Mutating a minibinder against a ricin B lectin domain protein

The target was a ricin B lectin domain-containing protein from the grass family, Poaceae.

Target sequence: MCYYFFSDHVLDGFEYTHMMQHWIKDMKYSTRVKDEEGYPAMALVNKASGEALKHSLGQSHPVRLTRYNPDTLDESVLWTESRDVGAGYRCIRMVNNIYLNFDALHGDKDHGGVRDGTTLILWEWTEGDNQRWKIVAW

Starting binder sequence: MTEVERLRARLAAKFEVLKQAPDEEIKEHFEEFMELAYLIMKEGGGSDAFTDEDRARIKEAKRIFIDAAERRQAAQ

Predicted complex (target, then binder):
């Protein structure tokens, strides 16, 4: 089963890059690991590379892919979806720090536009369109 | 005609195909549509290259795909 990511924003380089790739929601640890609000953990694994999205150093730091071993519990690749924050959109947060969530940095002129689409960062919740996601199964 | 203008014409045409696609074809047409949108953004120097009409088409294309995905899941 493959998943697609959609932000609540129209489109930027990050959304296309990750939306048009196929992802696996690995729920192997979802019953054992939950965030402080009780939501189940998931790993988000790129289907083509087998790599997982890893926690960054924190606020403003890019979220990057790392080698994924599904047989080892590694909380640094585990995320949770928040409650519905409007119209079926949710925040995607670090399992061990729900105050930092996915933020698709806009491809503005100061960042050179959407040249490579690699500007997913961790940021505090701002209610922005670029922090609201749907993970859609196809 | 500029490359962005050619891509925009293709985007509009693909959008019409997507709107009328049967459910089993929606995924492929959506992916082709979104690639055209991405190329407009790259050629035009970012998301500011989109017209209001481009933005409306992109929003609607996403809705079409999400709704089709939900119908597909409900049928399983």
């Amino acid at each position: 089963m493959c998943y697609y990511f959609f932000s609540d924003h129209v489109l930027d380089g990050f959304e296309y890059t990750h939306m048009m790739q196929h992802w696996i929601k690995d729920m192997k640890y979802s019953t054992r690991v939950k965030d402080e609000e009780g939501y189940p953990a998931m790993a988000l694994v790129n289907k083509a590379s087998g790599e997982a999205l890893k926690h960054s150093l924190g606020q403003s730091h890019p979220v990057r892919l790392t080698r994924y071993n599904p047989d080892t519990l590694d909380e640094s690749v585990l995320w949770t979806e928040s409650r519905d924050v409007g119209a079926g959109y949710r925040c995607i947060r670090m399992v061990n720090n729900i105050y930092l969530n996915f933020d698709a940095l806009h491809g503005d002129k100061d960042h050179g536009g959407v040249r490579d689409g690699t500007t997913l960062i961790l940021w505090e919740w701002t209610e922005g369109d670029n922090q609201r996601w749907k993970i859609v199964a196809w | 005609m500029t490359e962005v203008e050619r891509l925009r014409a293709r985007l509009a045409a693909k959008f019409e195909v997507l709107k009328q696609a049967p459910d089993e074809e929606i995924k492929e047409h959506f992916e082709e549509f979104m690639e055209l949108a991405y190329l407009i953004m790259k050629e035009g120097g970012g998301s500011d290259a989109f017209t209001d009409e481009d933005r409306a088409r992109i929003k609607e294309a996403k809705r079409i795909f999400i709704d089709a995905a939900e119908r597909r899941q409900a049928a399983q």

Nothing was measured in the lab: the structures were computed, and every effect was judged from the predicted interface.

The first design changed the binder's aspartate 48 to serine, isoleucine 66 to aspartate and alanine 68 to phenylalanine. Asp48, in a loop, had grazed target Lys109, while in helix 3 Ile66 lay against target Phe6 and Ala68 against target Trp138. The combination was computed to be unfavorable. Asp66 formed a salt bridge with target Lys134, but Ser48 and Phe68 found no steady partner, and binder Ala69 and Gln73 lost their contacts. The new charge pair may not have repaid the lost nonpolar packing.

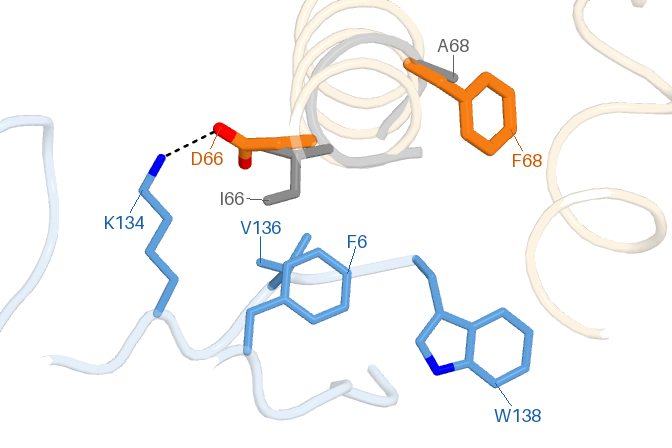
Isoleucine 66 to aspartate and alanine 68 to phenylalanine near target Phe6, Lys134, Val136 and Trp138, with old side chains gray, new ones orange and target residues blue. Only one of the repeated predictions is pictured each time, with dashes for its possible hydrogen bonds; some don't hold up in repeat predictions, and the text doesn't count them.

Again from the starting binder, lysine 27 was mutated to arginine. This helix 2 lysine had rested on target Tyr4 and Trp138. Predicted binding was stronger, and the design became the current lead. Arg27 stayed on Trp138 and hydrogen bonded to target Tyr4 and His22, while binder Glu31 and Glu35 gained packing. Arginine's broad guanidinium group probably reached polar partners that lysine's single amine had missed.

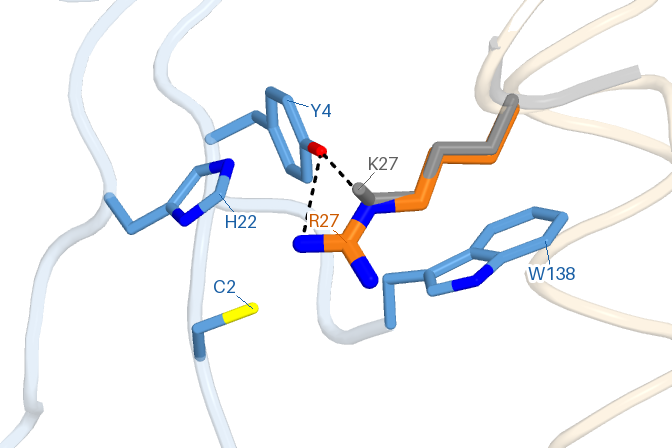
Lysine 27 to arginine, with target Tyr4, His22 and Trp138.

Three mutations in helix 3 followed: lysine 62 to phenylalanine, alanine 69 to methionine and arginine 72 to lysine. Lys62 had made a salt bridge with target Glu15 and hydrogen bonds to the backbone of target His9 and Val10. Ala69 and Arg72 had touched target Trp138, the arginine also bonding to its backbone. The design scored far below the current lead, and the model could not place it reliably. Phenylalanine can make none of Lys62's polar bonds, a plausible cause, though the other mutations could have contributed.

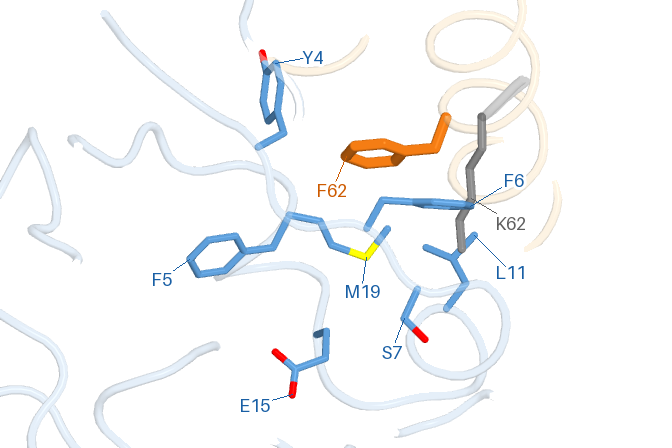
Lysine 62 to phenylalanine, with target Phe6, Ser7, Leu11 and Glu15.

The next design paired tyrosine 38 to leucine, in helix 2, with alanine 69 to serine. The old residues had lain against target Tyr16 and Trp138, respectively. Predicted binding was essentially unchanged, so neither mutation was kept. Leu38 touched target Leu11, Tyr16 and Met19, and Ser69 added a hydrogen bond to the backbone of target Ala137. Binder Phe65 reached target Val136, but binder Glu35 left Tyr16. More contacts did not amount to a predicted gain.

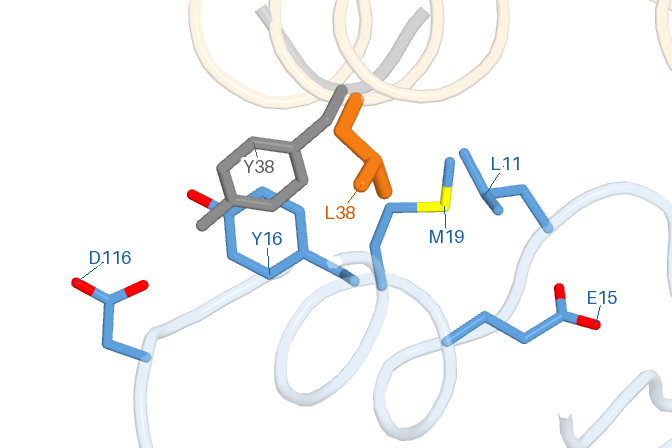
Tyrosine 38 to leucine, with target Leu11, Tyr16 and Met19.

Tyrosine 38 to leucine was then tested alone, again replacing the ring that met target Tyr16. It scored level with the current lead. Leu38 contacted target Tyr16 and Met19, while binder Glu35 and Met41 each lost a contact. An aliphatic side chain apparently served this nonpolar patch about as well as an aromatic one.

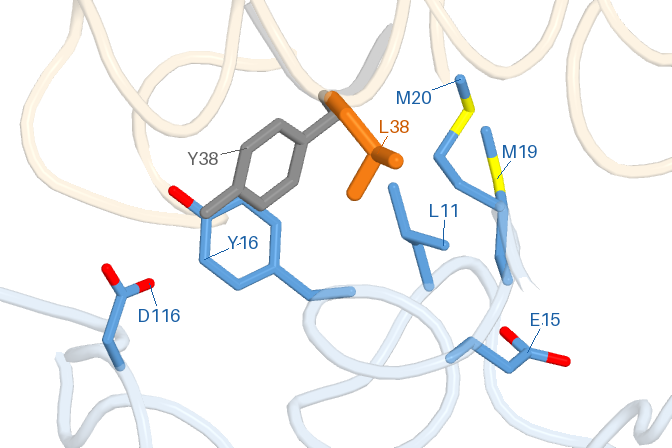
Tyrosine 38 to leucine, with target Leu11, Tyr16, Met19 and Met20.

Arginine 27 to glutamine was combined with alanine 68 to valine. Arg27 had hydrogen bonded to target Tyr4 and His22, and both binder residues had touched target Trp138. The pair was computed to be neutral and was not adopted. Gln27 hydrogen bonded to Tyr4 and Trp138, and Val68 stayed against the tryptophan. This suggested that hydrogen bonding at position 27 mattered more than positive charge.

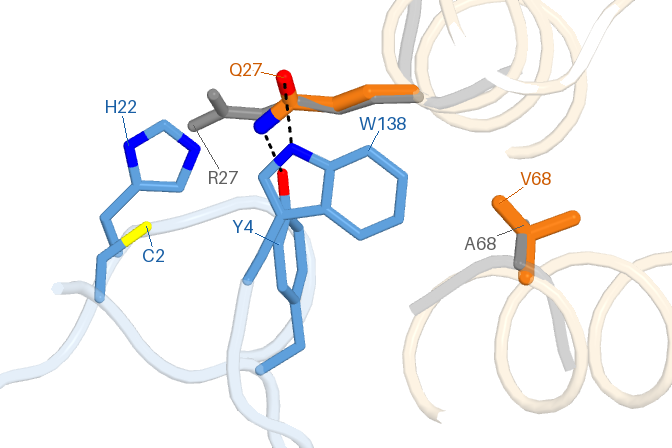
Arginine 27 to glutamine and alanine 68 to valine, with target Tyr4, His22 and Trp138.

Another design changed tyrosine 38 to asparagine, aspartate 48 to valine and phenylalanine 65 to tryptophan. Tyr38 had met target Tyr16, Asp48 had no stable partner, and Phe65 had nestled among target Tyr4, Phe6 and Trp138. The result was a large predicted loss. Asn38 hydrogen bonded to Tyr16, Val48 remained unengaged, and Trp65 kept the aromatic neighbors and added target Val136, although binder Glu31 and Glu35 lost packing. The contacts did not explain so large a drop. A polar residue at 38 or excess bulk at 65 could have been responsible.

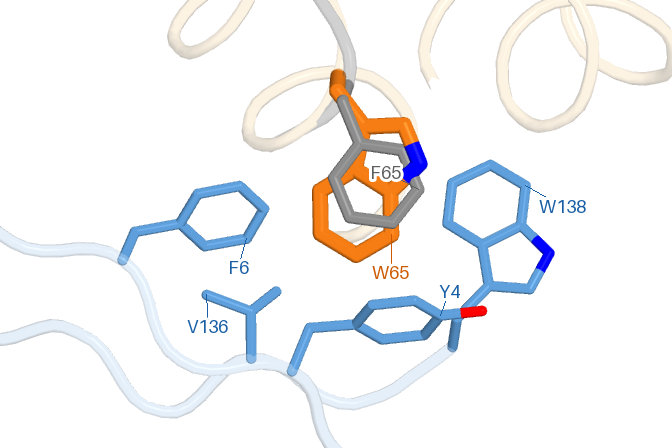
Phenylalanine 65 to tryptophan, with target Tyr4, Phe6, Val136 and Trp138.

Arginine 27 to methionine came next, together with glutamine 73 to methionine. Arg27 had bonded to target Tyr4 and His22, and Gln73, late in helix 3, had touched target Ala137. Predicted binding was weaker. Met27 lay on target Tyr4 and Trp138 without hydrogen bonds, Met73 touched target Met1 and Ala137, and binder Glu31 and Glu35 lost packing. Position 27 had returned to lysine-like contacts, which probably accounted for some of the decline.

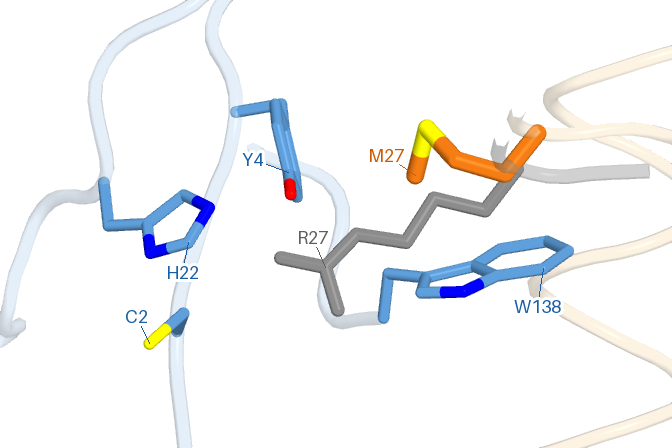
Arginine 27 to methionine, with target Tyr4, His22 and Trp138.

Alanine 69 to serine was tried by itself, at the site where alanine's methyl group met target Trp138. There was no appreciable predicted change, and the current lead stood. Ser69 kept that contact and again bonded to the backbone of target Ala137, with binder Phe65 reaching target Val136. The bond may only have repaid the cost of taking the hydroxyl out of water.

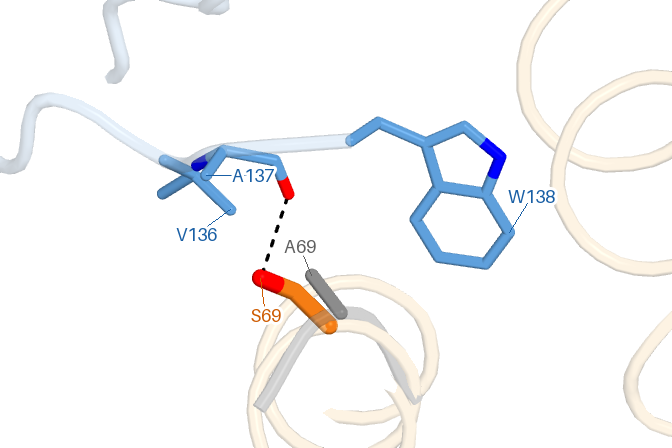
Alanine 69 to serine, with target Val136, Ala137 and Trp138.

Aspartate 48 to tryptophan altered a loop residue that had no lasting contact with the target. The design scored about the same as the current lead and was set aside. Even the large indole found no partner, so this position probably faced mostly solvent.

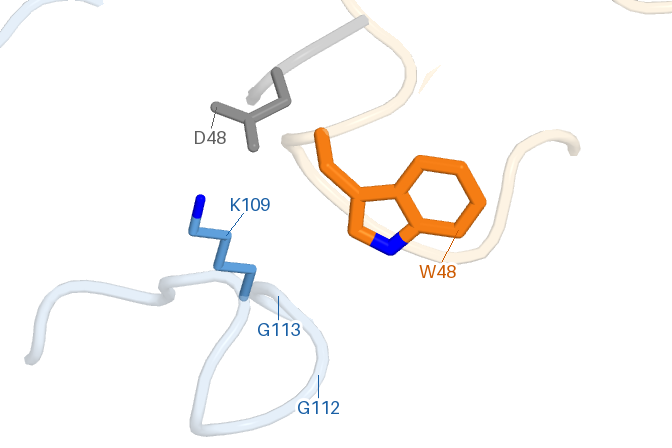
Aspartate 48 to tryptophan, with target Lys109, Gly112 and Gly113.

The following design combined tyrosine 38 to leucine, serine 47 to glutamate and arginine 57 to glutamine. Tyr38 had rested on target Tyr16, the loop residue Ser47 had only brushed target Leu11, and Arg57 in helix 3 had no steady contact. This was computed to be favorable, and all three mutations entered the current lead. Glu47 packed against and hydrogen bonded to target His9 and His106, and its backbone bonded to that of target Gly107. Leu38 touched target Leu11, Tyr16 and Met19, binder Met41 and Lys42 gained packing, and Gln57 stayed free. Since Leu38 alone had been neutral, the carboxylate reaching two histidines was the likeliest contributor, though it was never isolated.

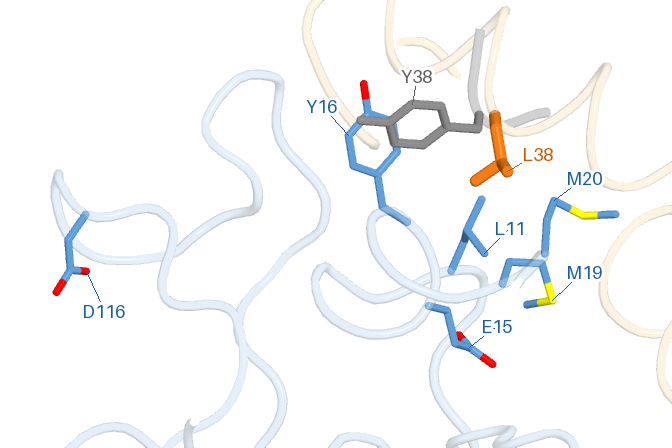
Tyrosine 38 to leucine, with target Leu11, Tyr16, Met19 and Met20.

Arginine 10 to glutamate reversed a charge in helix 1, where the arginine had not engaged the target. Predicted binding held steady, and the mutation was not kept. Glu10 made no contact either, consistent with a site away from the interface.

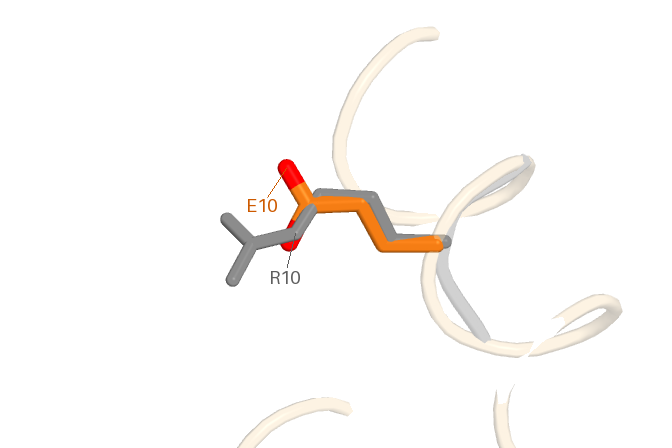
Arginine 10 to glutamate, with no target residue close enough to be drawn.

Arginine 72 to histidine replaced a helix 3 residue that lay along target Trp138 and hydrogen bonded to its backbone. The design scored below the current lead. His72 kept the packing but lost the bond. Being shorter and mostly uncharged, histidine probably suited this terminal tryptophan less well than a long cationic side chain.

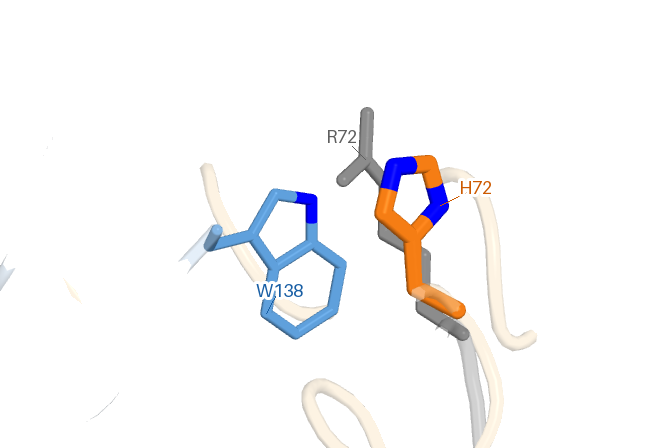
Arginine 72 to histidine, with target Trp138.

Phenylalanine 65 to lysine changed the ring seated among target Tyr4, Phe6 and Trp138. Predicted binding was far weaker, and no dependable bound arrangement emerged. A flexible, charged side chain presumably could not fill the aromatic cluster and was costly to bury there. As a single mutation, this tied the loss directly to position 65.

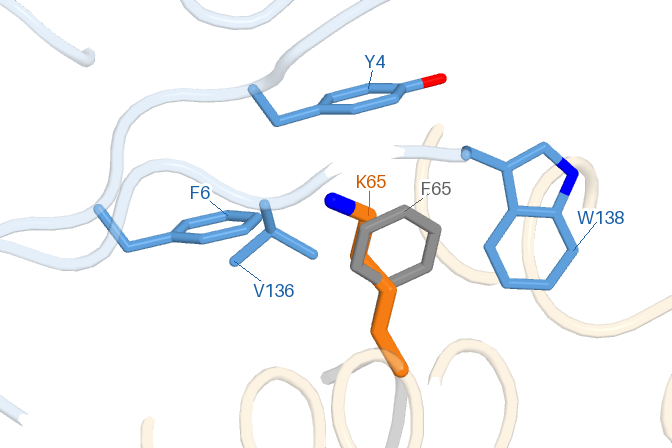
Phenylalanine 65 to lysine, laid onto the earlier design's pose, with target Tyr4, Phe6, Val136 and Trp138.

Arginine 27 to glycine was paired with leucine 38 to phenylalanine. Arg27 had engaged target Tyr4, His22 and Trp138, and Leu38 had spanned target Leu11, Tyr16 and Met19. A predicted loss followed. Gly27 hardly reached Trp138, Phe38 touched only Tyr16, and binder Met41, Lys42 and Glu47 each lost a contact. Glycine removed the hydrogen bonds and may have loosened helix 2, while the rigid ring may have fitted less closely than leucine.

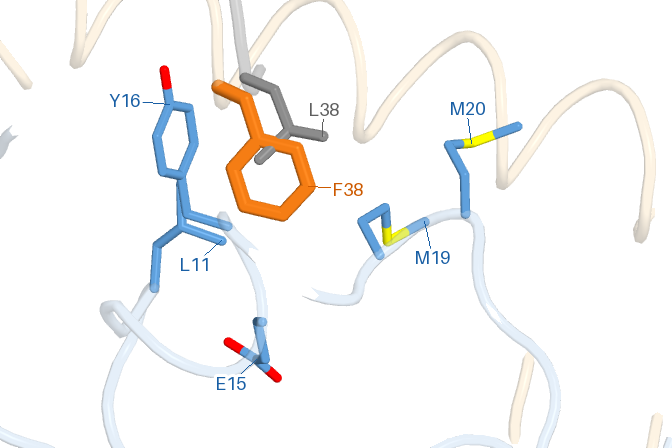
Leucine 38 to phenylalanine, with target Leu11, Tyr16 and Met19.

Methionine 41 to alanine and phenylalanine 65 to valine were made together. Met41, in helix 2, had contacted target Leu11, Tyr16 and Gly107, and Phe65 the target's Tyr4, Phe6 and Trp138. The design was computed to be strongly unfavorable. Ala41 retained only Tyr16, Val65 lost Tyr4, and binder Arg27 no longer bonded to target Tyr4 or His22. The smaller side chains probably left both nonpolar patches underfilled, though their shares of the loss could not be separated.

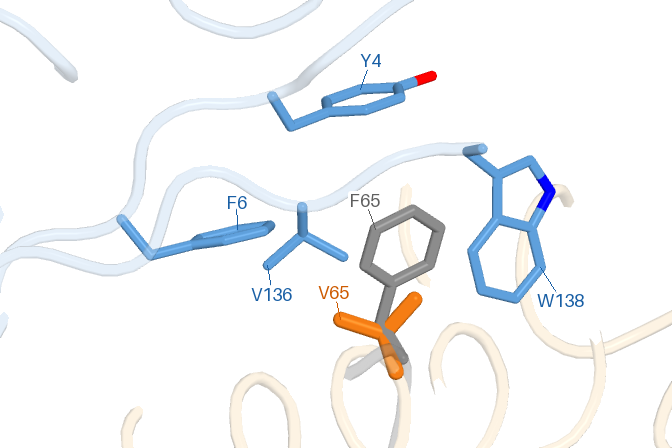
Phenylalanine 65 to valine, with target Tyr4, Phe6, Val136 and Trp138.

In helix 3, arginine 63 to glutamate was joined with alanine 69 to serine. Arg63 had no regular target partner, and Ala69 had touched target Trp138. The design scored above the current lead and replaced it. Ser69 again bonded to the backbone of target Ala137 and binder Phe65 reached target Val136, while binder Arg72 lost its backbone hydrogen bond. Glu63 made no contact. Ser69 had been neutral on an earlier lead, so the contacts left the predicted gain unexplained, and an indirect effect of the charge reversal was possible.

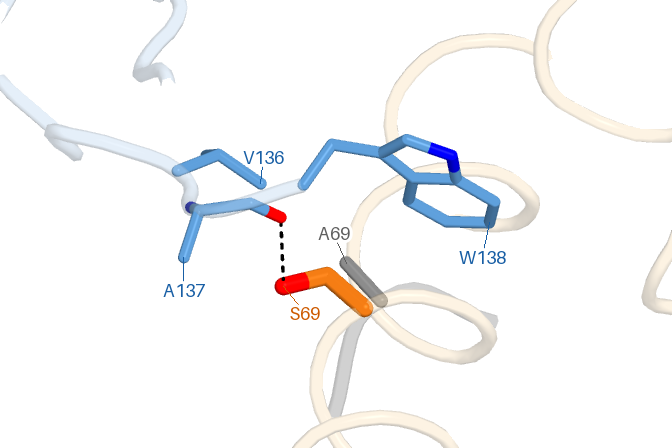
Alanine 69 to serine, with target Val136, Ala137 and Trp138.

Alanine 37 to aspartate was combined with arginine 72 to proline. Ala37, in helix 2, had lightly touched target Leu11, and Arg72 had lain on target Trp138. The predicted loss was large, and the binder shifted on the target. Neither new residue held a contact, binder Leu38 and Met41 left Leu11, and binder Lys62 lost its salt bridge with target Glu15. A charge beside a nonpolar patch and a proline within a helix were both plausible causes.

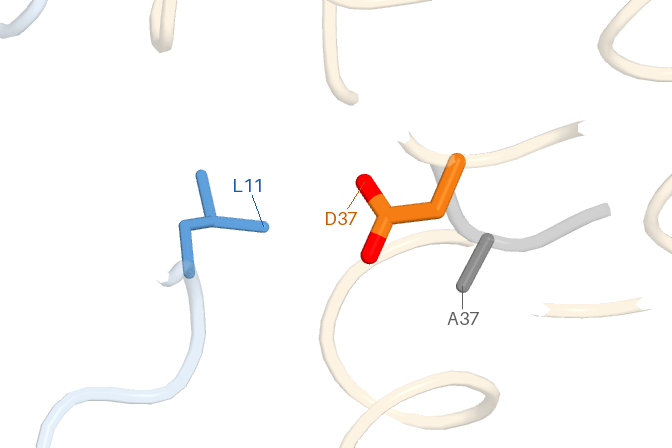
Alanine 37 to aspartate, with target Leu11.

The best design overall was the lead carrying Arg27, Leu38, Glu47, Gln57, Glu63 and Ser69. It scored far above the starting binder, with a confidently predicted interface.

Final binder sequence: MTEVERLRARLAAKFEVLKQAPDEEIREHFEEFMELALLIMKEGGGEDAFTDEDRAQIKEAKEIFIDASERRQAAQ

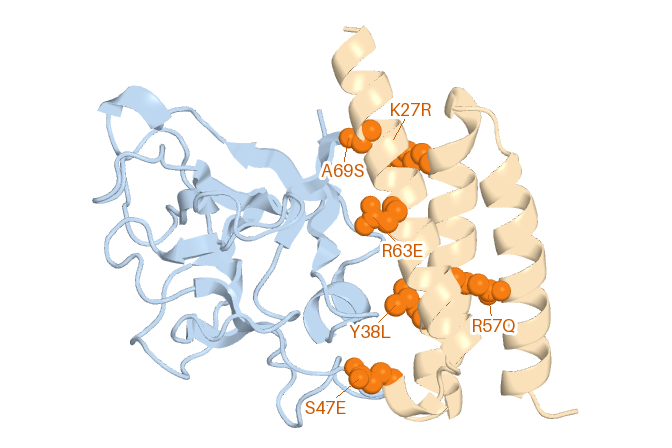
The final complex, with the target pale blue, the binder pale orange and side chains that differ from the start as orange spheres.

The predictions favored a binder that covered two nonpolar patches with helices 2 and 3. One, formed by target Tyr4, Phe6, Val136 and Trp138, suited phenylalanine at binder position 65, with nonpolar Phe30 and Ile66 alongside and small residues at 68 and 69. The other, around target Leu11, Tyr16 and Met19, suited substantial hydrophobic side chains such as binder Met34, Leu38, Met41 and Phe50.

Around these patches, the predictions favored long polar side chains: arginine or glutamine at binder position 27 for target Tyr4, glutamate at 47 for target His9 and His106, lysine at 62 for target Glu15 and the nearby backbone, and arginine at 72 along target Trp138. Binder positions 10 and 48 appeared tolerant. The clearest things to avoid were lysine at 65 and histidine at 72. Combined mutations also argued, less directly, against shrinking 41 or 65, enlarging 65, removing hydrogen bonding at 27 or 62, placing aspartate at 37 or 66, and putting proline in helix 3.